Scientist: The target is the Activator of Hsp90 ATPase homologue 1/2-like C-terminal domain-containing protein from Rhodococcus: MDASSSITRTVVVNAPRSAVWAAITDPDKISQWFGQRTSLDLSVGGKAAFTWDEHGTARAVVTEVDEPNTFGFRWAADMDADPVIGNSTLVRFTLSEHASGTELTVVETGFDTLDRDVADQKRAREGNVQGWHAELDELVAYLHGVKA

The starting antibody Fv is: VH: EVQLQQSGPELVQPGASVKISCKTSGYPLVFLRIHWVKQSHGKSLEWIGGIRAKYGRTSYKQSFKDKATLTVDKSSSTAYMELNSLTSEDSAVYYCATTTFYYWGQGTLVTVSA VL: DILLTQSPAILSVSPGERVSFSCRASQSVSGFLHWFQQRINGSPRLLIEYASTLASGIPSRFSGSGSGTDFTLTINSVESEDIADYYCQQSKNEPRTFGSGTKLEIK

In silico complex, binder last:
Amino acid sequence: MDASSSITRTVVVNAPRSAVWAAITDPDKISQWFGQRTSLDLSVGGKAAFTWDEHGTARAVVTEVDEPNTFGFRWAADMDADPVIGNSTLVRFTLSEHASGTELTVVETGFDTLDRDVADQKRAREGNVQGWHAELDELVAYLHGVKA
Amino acid sequence: EVQLQQSGPELVQPGASVKISCKTSGYPLVFLRIHWVKQSHGKSLEWIGGIRAKYGRTSYKQSFKDKATLTVDKSSSTAYMELNSLTSEDSAVYYCATTTFYYWGQGTLVTVSA
Amino acid sequence: DILLTQSPAILSVSPGERVSFSCRASQSVSGFLHWFQQRINGSPRLLIEYASTLASGIPSRFSGSGSGTDFTLTINSVESEDIADYYCQQSKNEPRTFGSGTKLEIK
């Protein structure tokens, strides 16, 4: 796996693993940090949809559920499209114990499988690097709040 | 330091509306959720609803869906709650609070005259 | 809606005594249980989040414990400034709900 075709980002959340798990798998909680509306059938093969009103809906199919440790889905690279091979990437959240709470790692792979030229694959990856940085900061703020 | 400054006390007639403000300082409102809480005299705290400032998305306790309207004005860093069709049962202190209730406003007393 | 039952309604203790506040949920809230202090004429103040995590600036004499449905707030050695009402709140499900409160009095 070429590092330039994947994203890995780790944050530590000062919250118990069960709280972080709920925040990434309960659609009412997901919509508090990740877009504005969420539908999610939390089972392998279940459908998911994450909506940003200004951008559209990211449609996904759930690929892994191992509560409270692993949640994964394949989502379309283009808004409002169904995820299939060639237009989608694989996202995987992993939770582990940390001395000050929970360690959350997101991995997204498969940018090199998109039916686009290499420059556009790279641009898609770079956009999602920035997106995960921003969204994971919102997740941490959602669970910790603003502290002095 | 994050601070939430609420508008002053309101004395209103039954059937009127009131709009309470909650001005944030010390942190950009766009990154916050603002919750609203009712506390009637001698009674516990009751969550009314919350608003995600970035998108204006609201959620409400069922009993308040037709009573309260939550909004934000990003340019003034102010969240608002409007209470309509006031009755004596709406007389209370109303608080705003941040995402995890770490910071609270000072409270706004609303008195609905009989 | 998840009902939070606090008991007793009033605790009356002498300065320096250890005191415990009980909060019981009508269904599991996992660790999504928080504690607040409210002094007379004041706004609520966060003491404990996620059952046992002490909020910034809160004295170490405060602690929280419990999981699932049964939660406890403890003051190891009560001081006069601790005269207040104490509330639990759950954030597991919307609507967020608060307990009815326990009033702490100092003899």

Colleague: All the structures and binding outcomes here are computed predictions, not measurements.

Scientist: Numbering each chain sequentially, the first round is heavy Y27R + light Y50W. Heavy Tyr27 in CDR-H1 rests on target Val146. Light Tyr50 in CDR-L2 lies against target Ala15, Pro16, Ala19 and Leu143, and hydrogen-bonds to the Leu143 backbone. Could you tell me how binding shifts, if at all?

Colleague: It is predicted to shift downward, so the starting design remains our reference, the one we build on. The variant has no reliable pose, and neither substitution can be blamed alone.

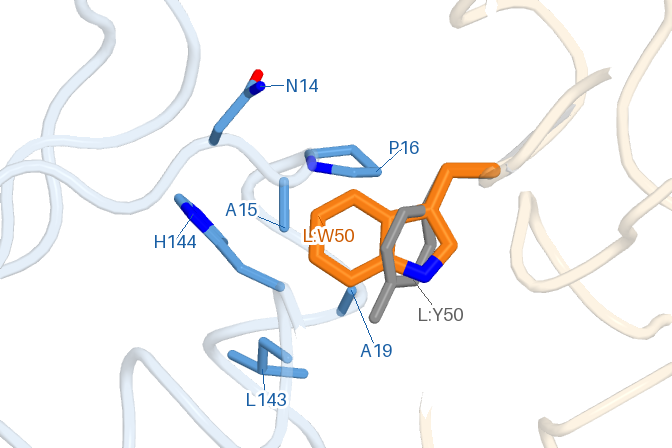
Light Y50W is overlaid on the earlier pose, with the old side chain gray, the new one orange and target residues, including Pro16, Ala19 and Leu143, blue. Dashes in these pictures mark polar contacts in a single prediction; the description keeps to bonds found in a majority of the models.

Scientist: Heavy Arg33 in CDR-H1 lies against target Gln32, hydrogen-bonding to its side chain and backbone. What happens if we go with heavy R33M?

Colleague: Predicted binding gets weaker, and the pose is uncertain. Methionine is long and flexible, but probably falls short because it lacks arginine's hydrogen-bond donors.

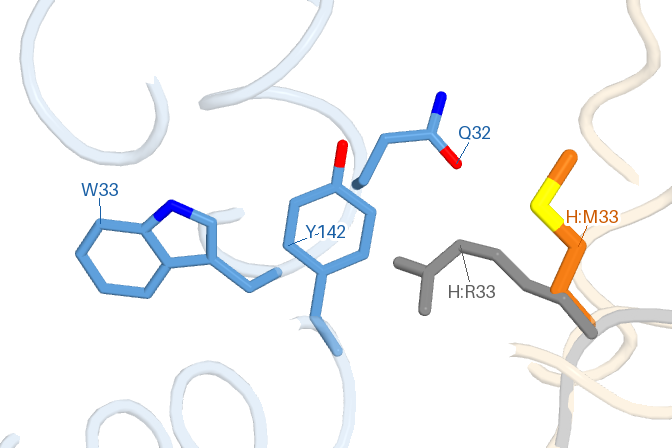
Heavy R33M is overlaid on the earlier pose beside target Gln32, Trp33 and Tyr142.

Scientist: Heavy R33E puts an acid at that same contact with target Gln32. Does it bind less or more avidly than the reference?

Colleague: Less avidly, by prediction. No dependable pose emerges, but glutamate reverses the charge and presumably cannot replace the donated hydrogen bonds.

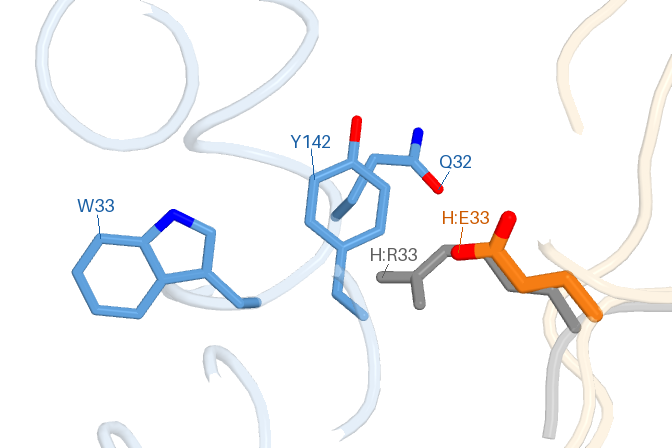
Heavy R33E is shown with target Gln32, Trp33 and Tyr142.

Scientist: Heavy R33Q + light F32Y changes that arginine along with light Phe32 in CDR-L1, which sits against Ala19 and Ala22 on a target helix. Is binding better, or not?

Colleague: It's predicted to be worse, with no trustworthy pose. Glutamine may lack the reach or charge, or the added hydroxyl may suit the alanines poorly; the effects can't be separated.

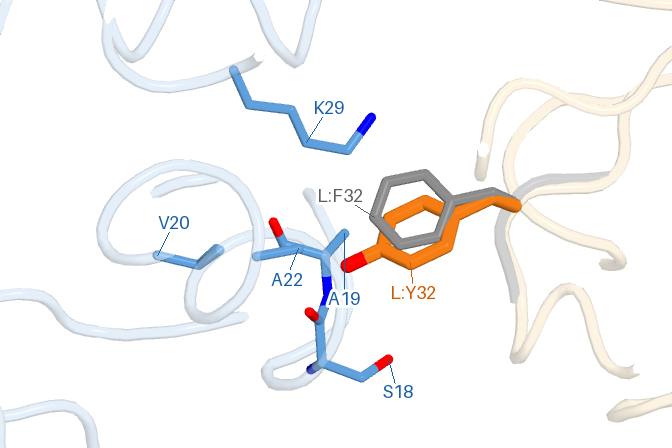
Light F32Y is overlaid on the earlier pose near target Ala19, Ala22 and Lys29.

Scientist: Heavy R33H + heavy T100S replaces the arginine and a CDR-H3 threonine touching target His144 and Gly145. True or false: it binds less tightly than the reference.

Colleague: True, it is expected to bind less tightly. Its contacts are unresolved. Short, mostly neutral histidine seems a poor stand-in for arginine, though losing threonine's methyl could also matter.

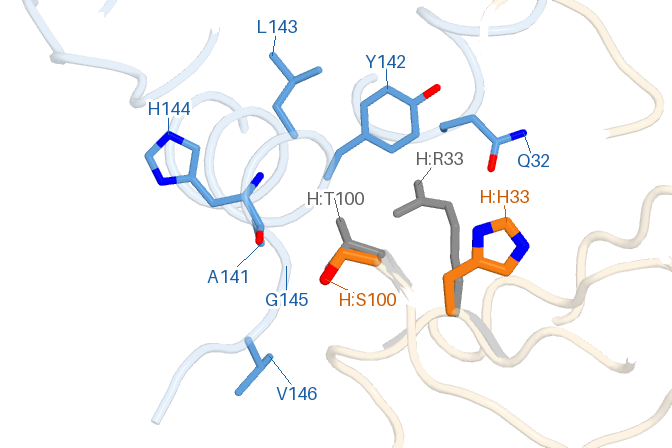
Heavy R33H + heavy T100S is overlaid on the earlier pose near target Gln32, Tyr142, His144 and Gly145.

Scientist: Light Lys92 in CDR-L3 hydrogen-bonds through its backbone to target Lys29. Is light K92Y better, worse or the same for binding?

Colleague: Better, the prediction says, and it becomes the reference. Light Tyr92 keeps the backbone bond and settles against target Lys29, while light Phe32 reaches target Leu143. Heavy Arg52 loses its packing with target Gln32 and its bond to Gly35, and heavy Thr100 leaves target Gly145. The likely benefit is exchanging a like charge for a ring that can cover the target lysine's hydrocarbon stem.

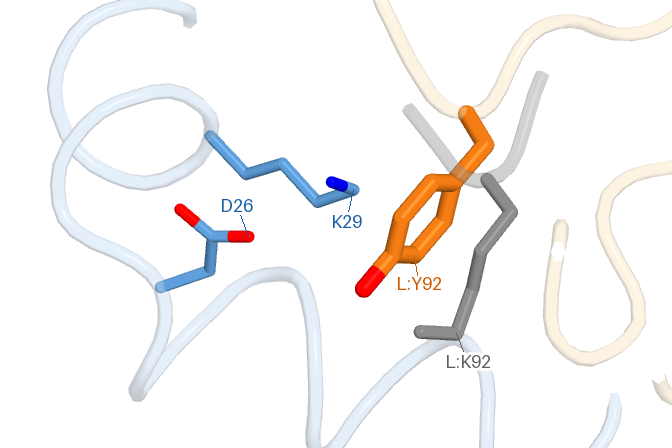
Light K92Y is shown with target Asp26 and Lys29.

Scientist: Heavy Thr100 now touches target His144 and hydrogen-bonds to its backbone. How does binding shift, if at all, with heavy T100K?

Colleague: Predicted binding shifts sharply downward. The pose is unclear, but a long, charged lysine may not fit where threonine meets the end of the target helix.

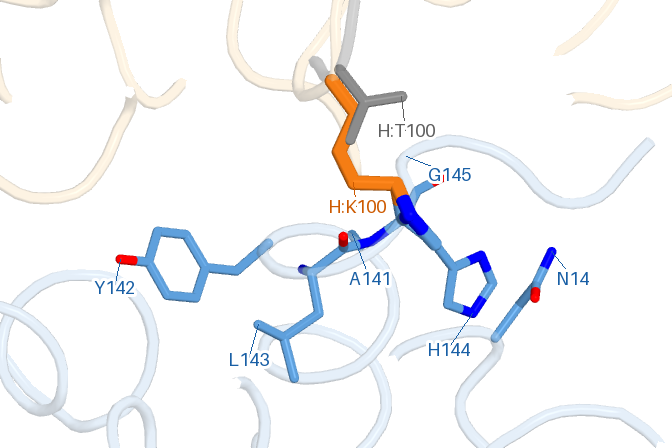
Heavy T100K is shown near target Leu143, His144 and Gly145.

Scientist: Heavy Arg52 in CDR-H2 bonds to the backbone of target Gln32 and forms a salt bridge with target Glu138. What happens with heavy R52Q?

Colleague: Modelled binding gets much weaker, with no settled pose. Glutamine cannot form the salt bridge and is probably too short to link those residues.

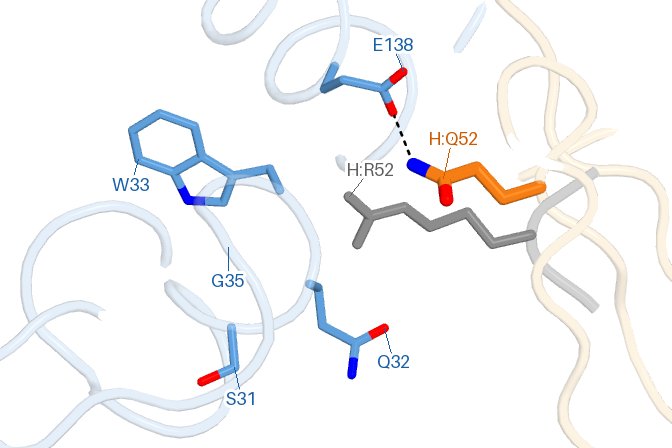
Heavy R52Q is shown near target Gln32, Gly35 and Glu138.

Scientist: Heavy Arg33 still holds target Gln32 and now also touches target Tyr142. On this reference, does heavy R33E bind less or more avidly?

Colleague: Far less avidly, as computed, and it can't be placed reliably. Besides losing donors, it may be repelled by nearby target Glu138.

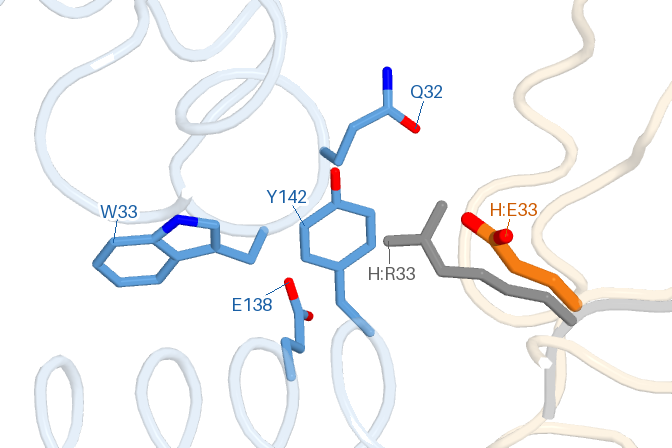
Heavy R33E is shown with target Gln32, Trp33, Glu138 and Tyr142.

Scientist: Back at heavy Arg52, which links target Gln32 and Glu138, is binding better after heavy R52H, or not?

Colleague: No, it's predicted to be worse. Histidine touches and hydrogen-bonds to target Glu138, but the salt bridge and the bond to Gln32 disappear. Light Phe32 also loses target Leu143. A polar contact alone apparently cannot replace arginine's reach and charge.

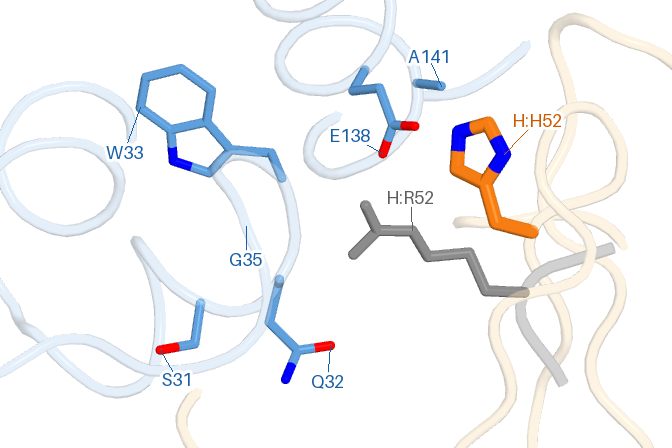
Heavy R52H is shown near target Gln32, Glu138 and Ala141.

Scientist: Light Tyr50 still covers target Ala15, Pro16, Ala19 and Leu143, bonding to the Leu143 backbone. True or false: light Y50E binds less tightly than the reference.

Colleague: True, much less tightly in the prediction. There's no firm pose to inspect, but this patch is nonpolar, so trading a ring for a carboxylate probably sacrifices packing and buries an unpaired charge.

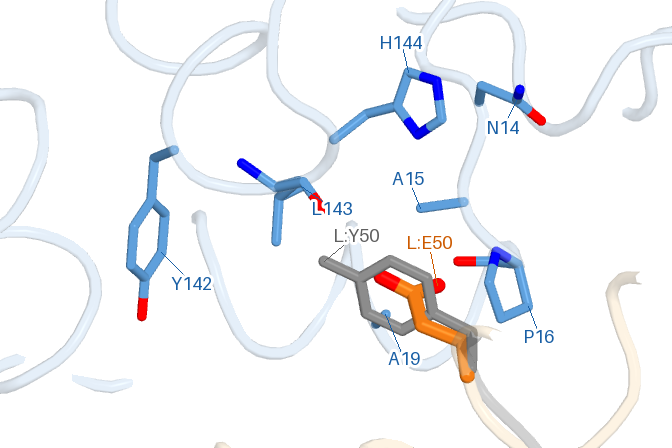
Light Y50E is overlaid on the earlier pose near target Ala15, Pro16, Ala19 and Leu143.

Scientist: In CDR-H2, heavy Lys54 forms a salt bridge with target Glu138, which heavy Tyr55 only grazes. Is heavy K54R + heavy Y55F better, worse or the same?

Colleague: Predicted binding is better, and both substitutions join the reference. Heavy Arg54 keeps the salt bridge and bonds to the backbone of target Ala134, while heavy Phe55 leans on target Glu138. Heavy Tyr27 gains a bond to the backbone of target Lys147; light Phe32 loses target Leu143. A closer fit around the glutamate may explain the gain, though neither substitution can take sole credit.

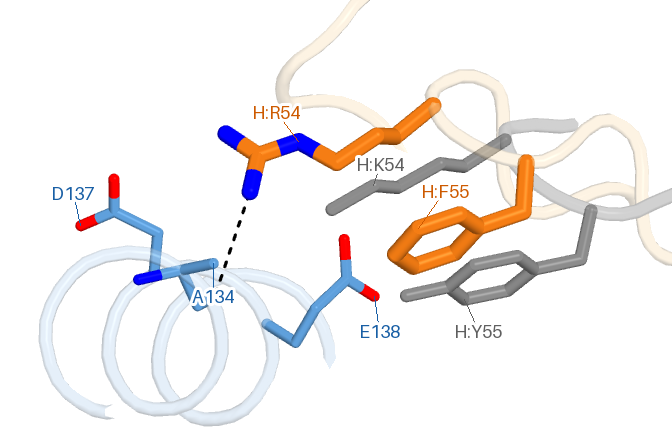
Heavy K54R + heavy Y55F is shown with target Ala134, Asp137 and Glu138.

Scientist: Heavy Arg33 now forms its own salt bridge with target Glu138, bonds to the Gln32 backbone and lies along Ala141 and Tyr142. What happens with heavy R33M here?

Colleague: Expected binding gets far weaker, and the placement is uncertain. Methionine might supply the packing, but not the charge or hydrogen bond.

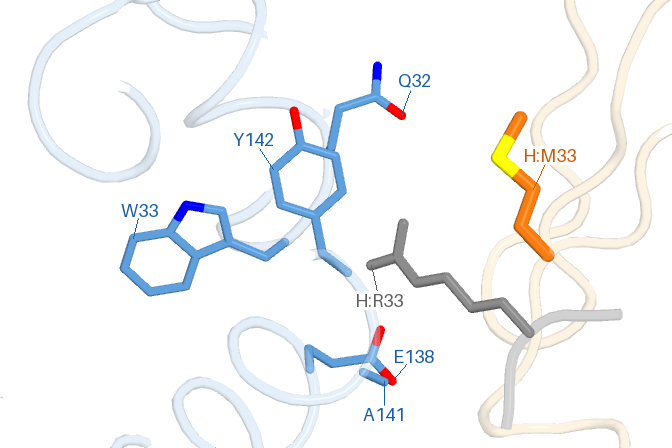
Heavy R33M is shown near target Gln32, Glu138, Ala141 and Tyr142.

Scientist: Heavy R33W offers those same target residues a large ring. Does it bind less or more avidly than the reference?

Colleague: Far less avidly, by prediction, and without a convincing pose. Rigid, neutral tryptophan presumably cannot reproduce arginine's charged link between target Gln32 and Glu138.

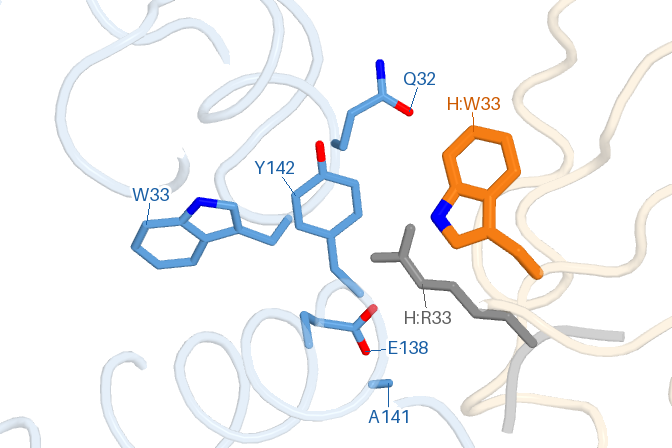
Heavy R33W is shown near target Gln32, Glu138, Ala141 and Tyr142.

Scientist: Light Ser30 in CDR-L1 makes no lasting contact with the target. Is binding better after light S30G, or not?

Colleague: No, computed binding is worse. Glycine makes no lasting contact either. Heavy Arg54 gains packing against target Glu138, while heavy Tyr27 loses its bond to target Lys147. These contacts don't clearly explain the result; glycine may loosen the loop.

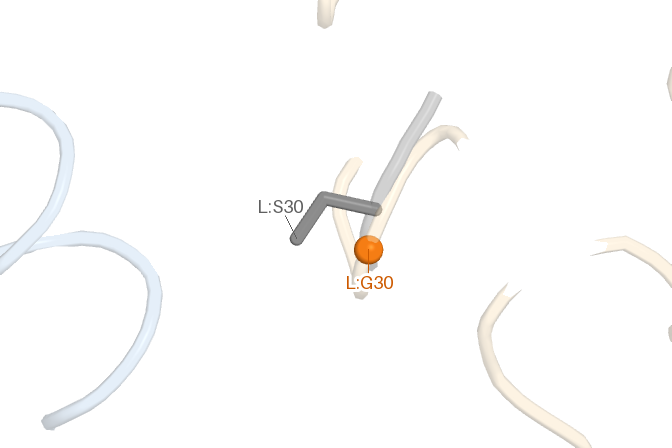
Light S30G is shown with no target residue close enough to draw.

Scientist: Light Arg96 in CDR-L3 just brushes target Tyr142. True or false: light R96Y binds less tightly than the reference.

Colleague: False; it is predicted to bind more tightly and becomes the reference. Light Tyr96 also only skims target Tyr142, so direct contact doesn't explain it. Heavy Arg33 gains a bond to the backbone of target Glu138, and heavy Thr100 stops resting on target His144. Removing a positive charge may help heavy Arg33 settle.

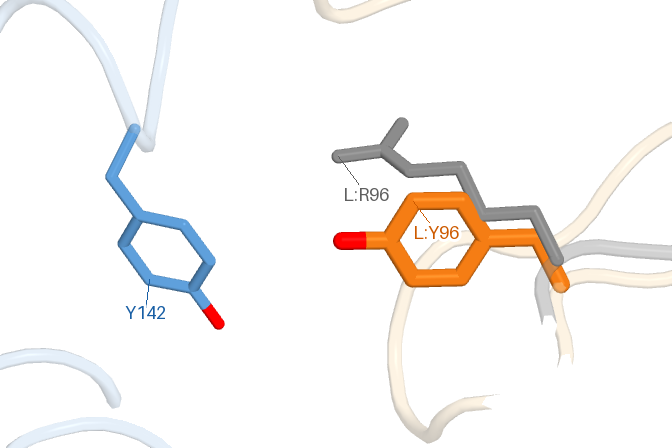
Light R96Y is shown with target Tyr142.

Scientist: Heavy R33M + heavy T99S replaces that arginine, which holds target Gln32, Glu138, Ala141 and Tyr142, and a CDR-H3 threonine that touches target His144 and bonds to the Ala141 backbone. How does binding shift, if at all?

Colleague: Steeply downward, as modelled. Heavy Met33 has no stable target contact. Heavy Ser99 bonds to the backbones of target Ala141 and Tyr142 but leaves His144. Heavy Arg52 regains packing with target Gln32, and heavy Tyr27 loses its bond to target Lys147. Losing the arginine is probably enough, since R33M hurts alone in earlier rounds; the serine's effect is unknown.

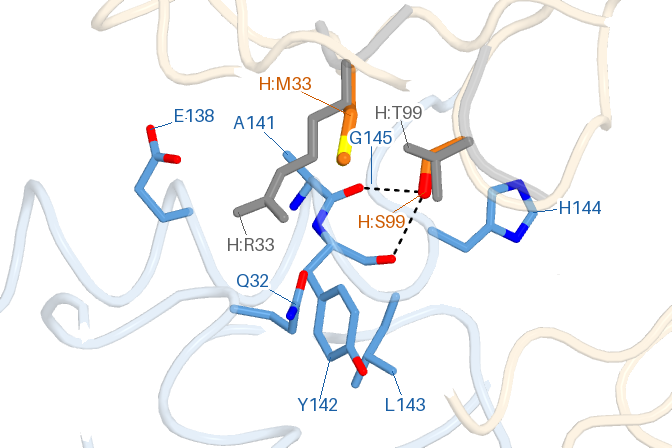
Heavy R33M + heavy T99S is shown near target Gln32, Glu138, Ala141, Tyr142 and His144.

Scientist: Which design is best overall?

Colleague: The one carrying heavy K54R + heavy Y55F + light K92Y + light R96Y, predicted to bind far better than the start, with a confidently modelled interface: VH: EVQLQQSGPELVQPGASVKISCKTSGYPLVFLRIHWVKQSHGKSLEWIGGIRARFGRTSYKQSFKDKATLTVDKSSSTAYMELNSLTSEDSAVYYCATTTFYYWGQGTLVTVSA VL: DILLTQSPAILSVSPGERVSFSCRASQSVSGFLHWFQQRINGSPRLLIEYASTLASGIPSRFSGSGSGTDFTLTINSVESEDIADYYCQQSYNEPYTFGSGTKLEIK

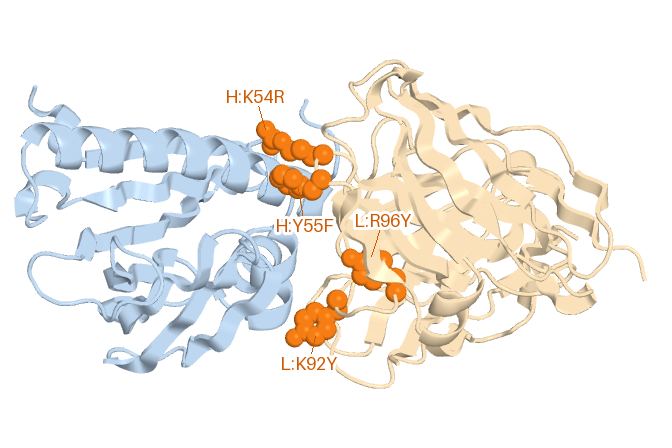
The final complex shows the target in pale blue, the binder in pale orange and the side chains that differ from the start as orange spheres.

Scientist: What does this target want from a binder?

Colleague: The predictions favor arginine at heavy 33 and 52, long and positive enough to join target Glu138 to the Gln32 backbone. Heavy Arg54 and Phe55, favored as a pair, surround the same glutamate. On the light chain, they favor Tyr50 on the nonpolar patch around target Pro16, Tyr92 against target Lys29, and tyrosine over arginine at 96. Heavy Tyr27, heavy Thr99 and light Phe32 also make contact, though no round isolates their value.

The predictions argue against neutral or acidic replacements for heavy Arg33, shorter polar ones for heavy Arg52, an acid at light 50 and lysine at heavy 100. They also disfavor glycine at light 30, so even a position without lasting target contact can matter.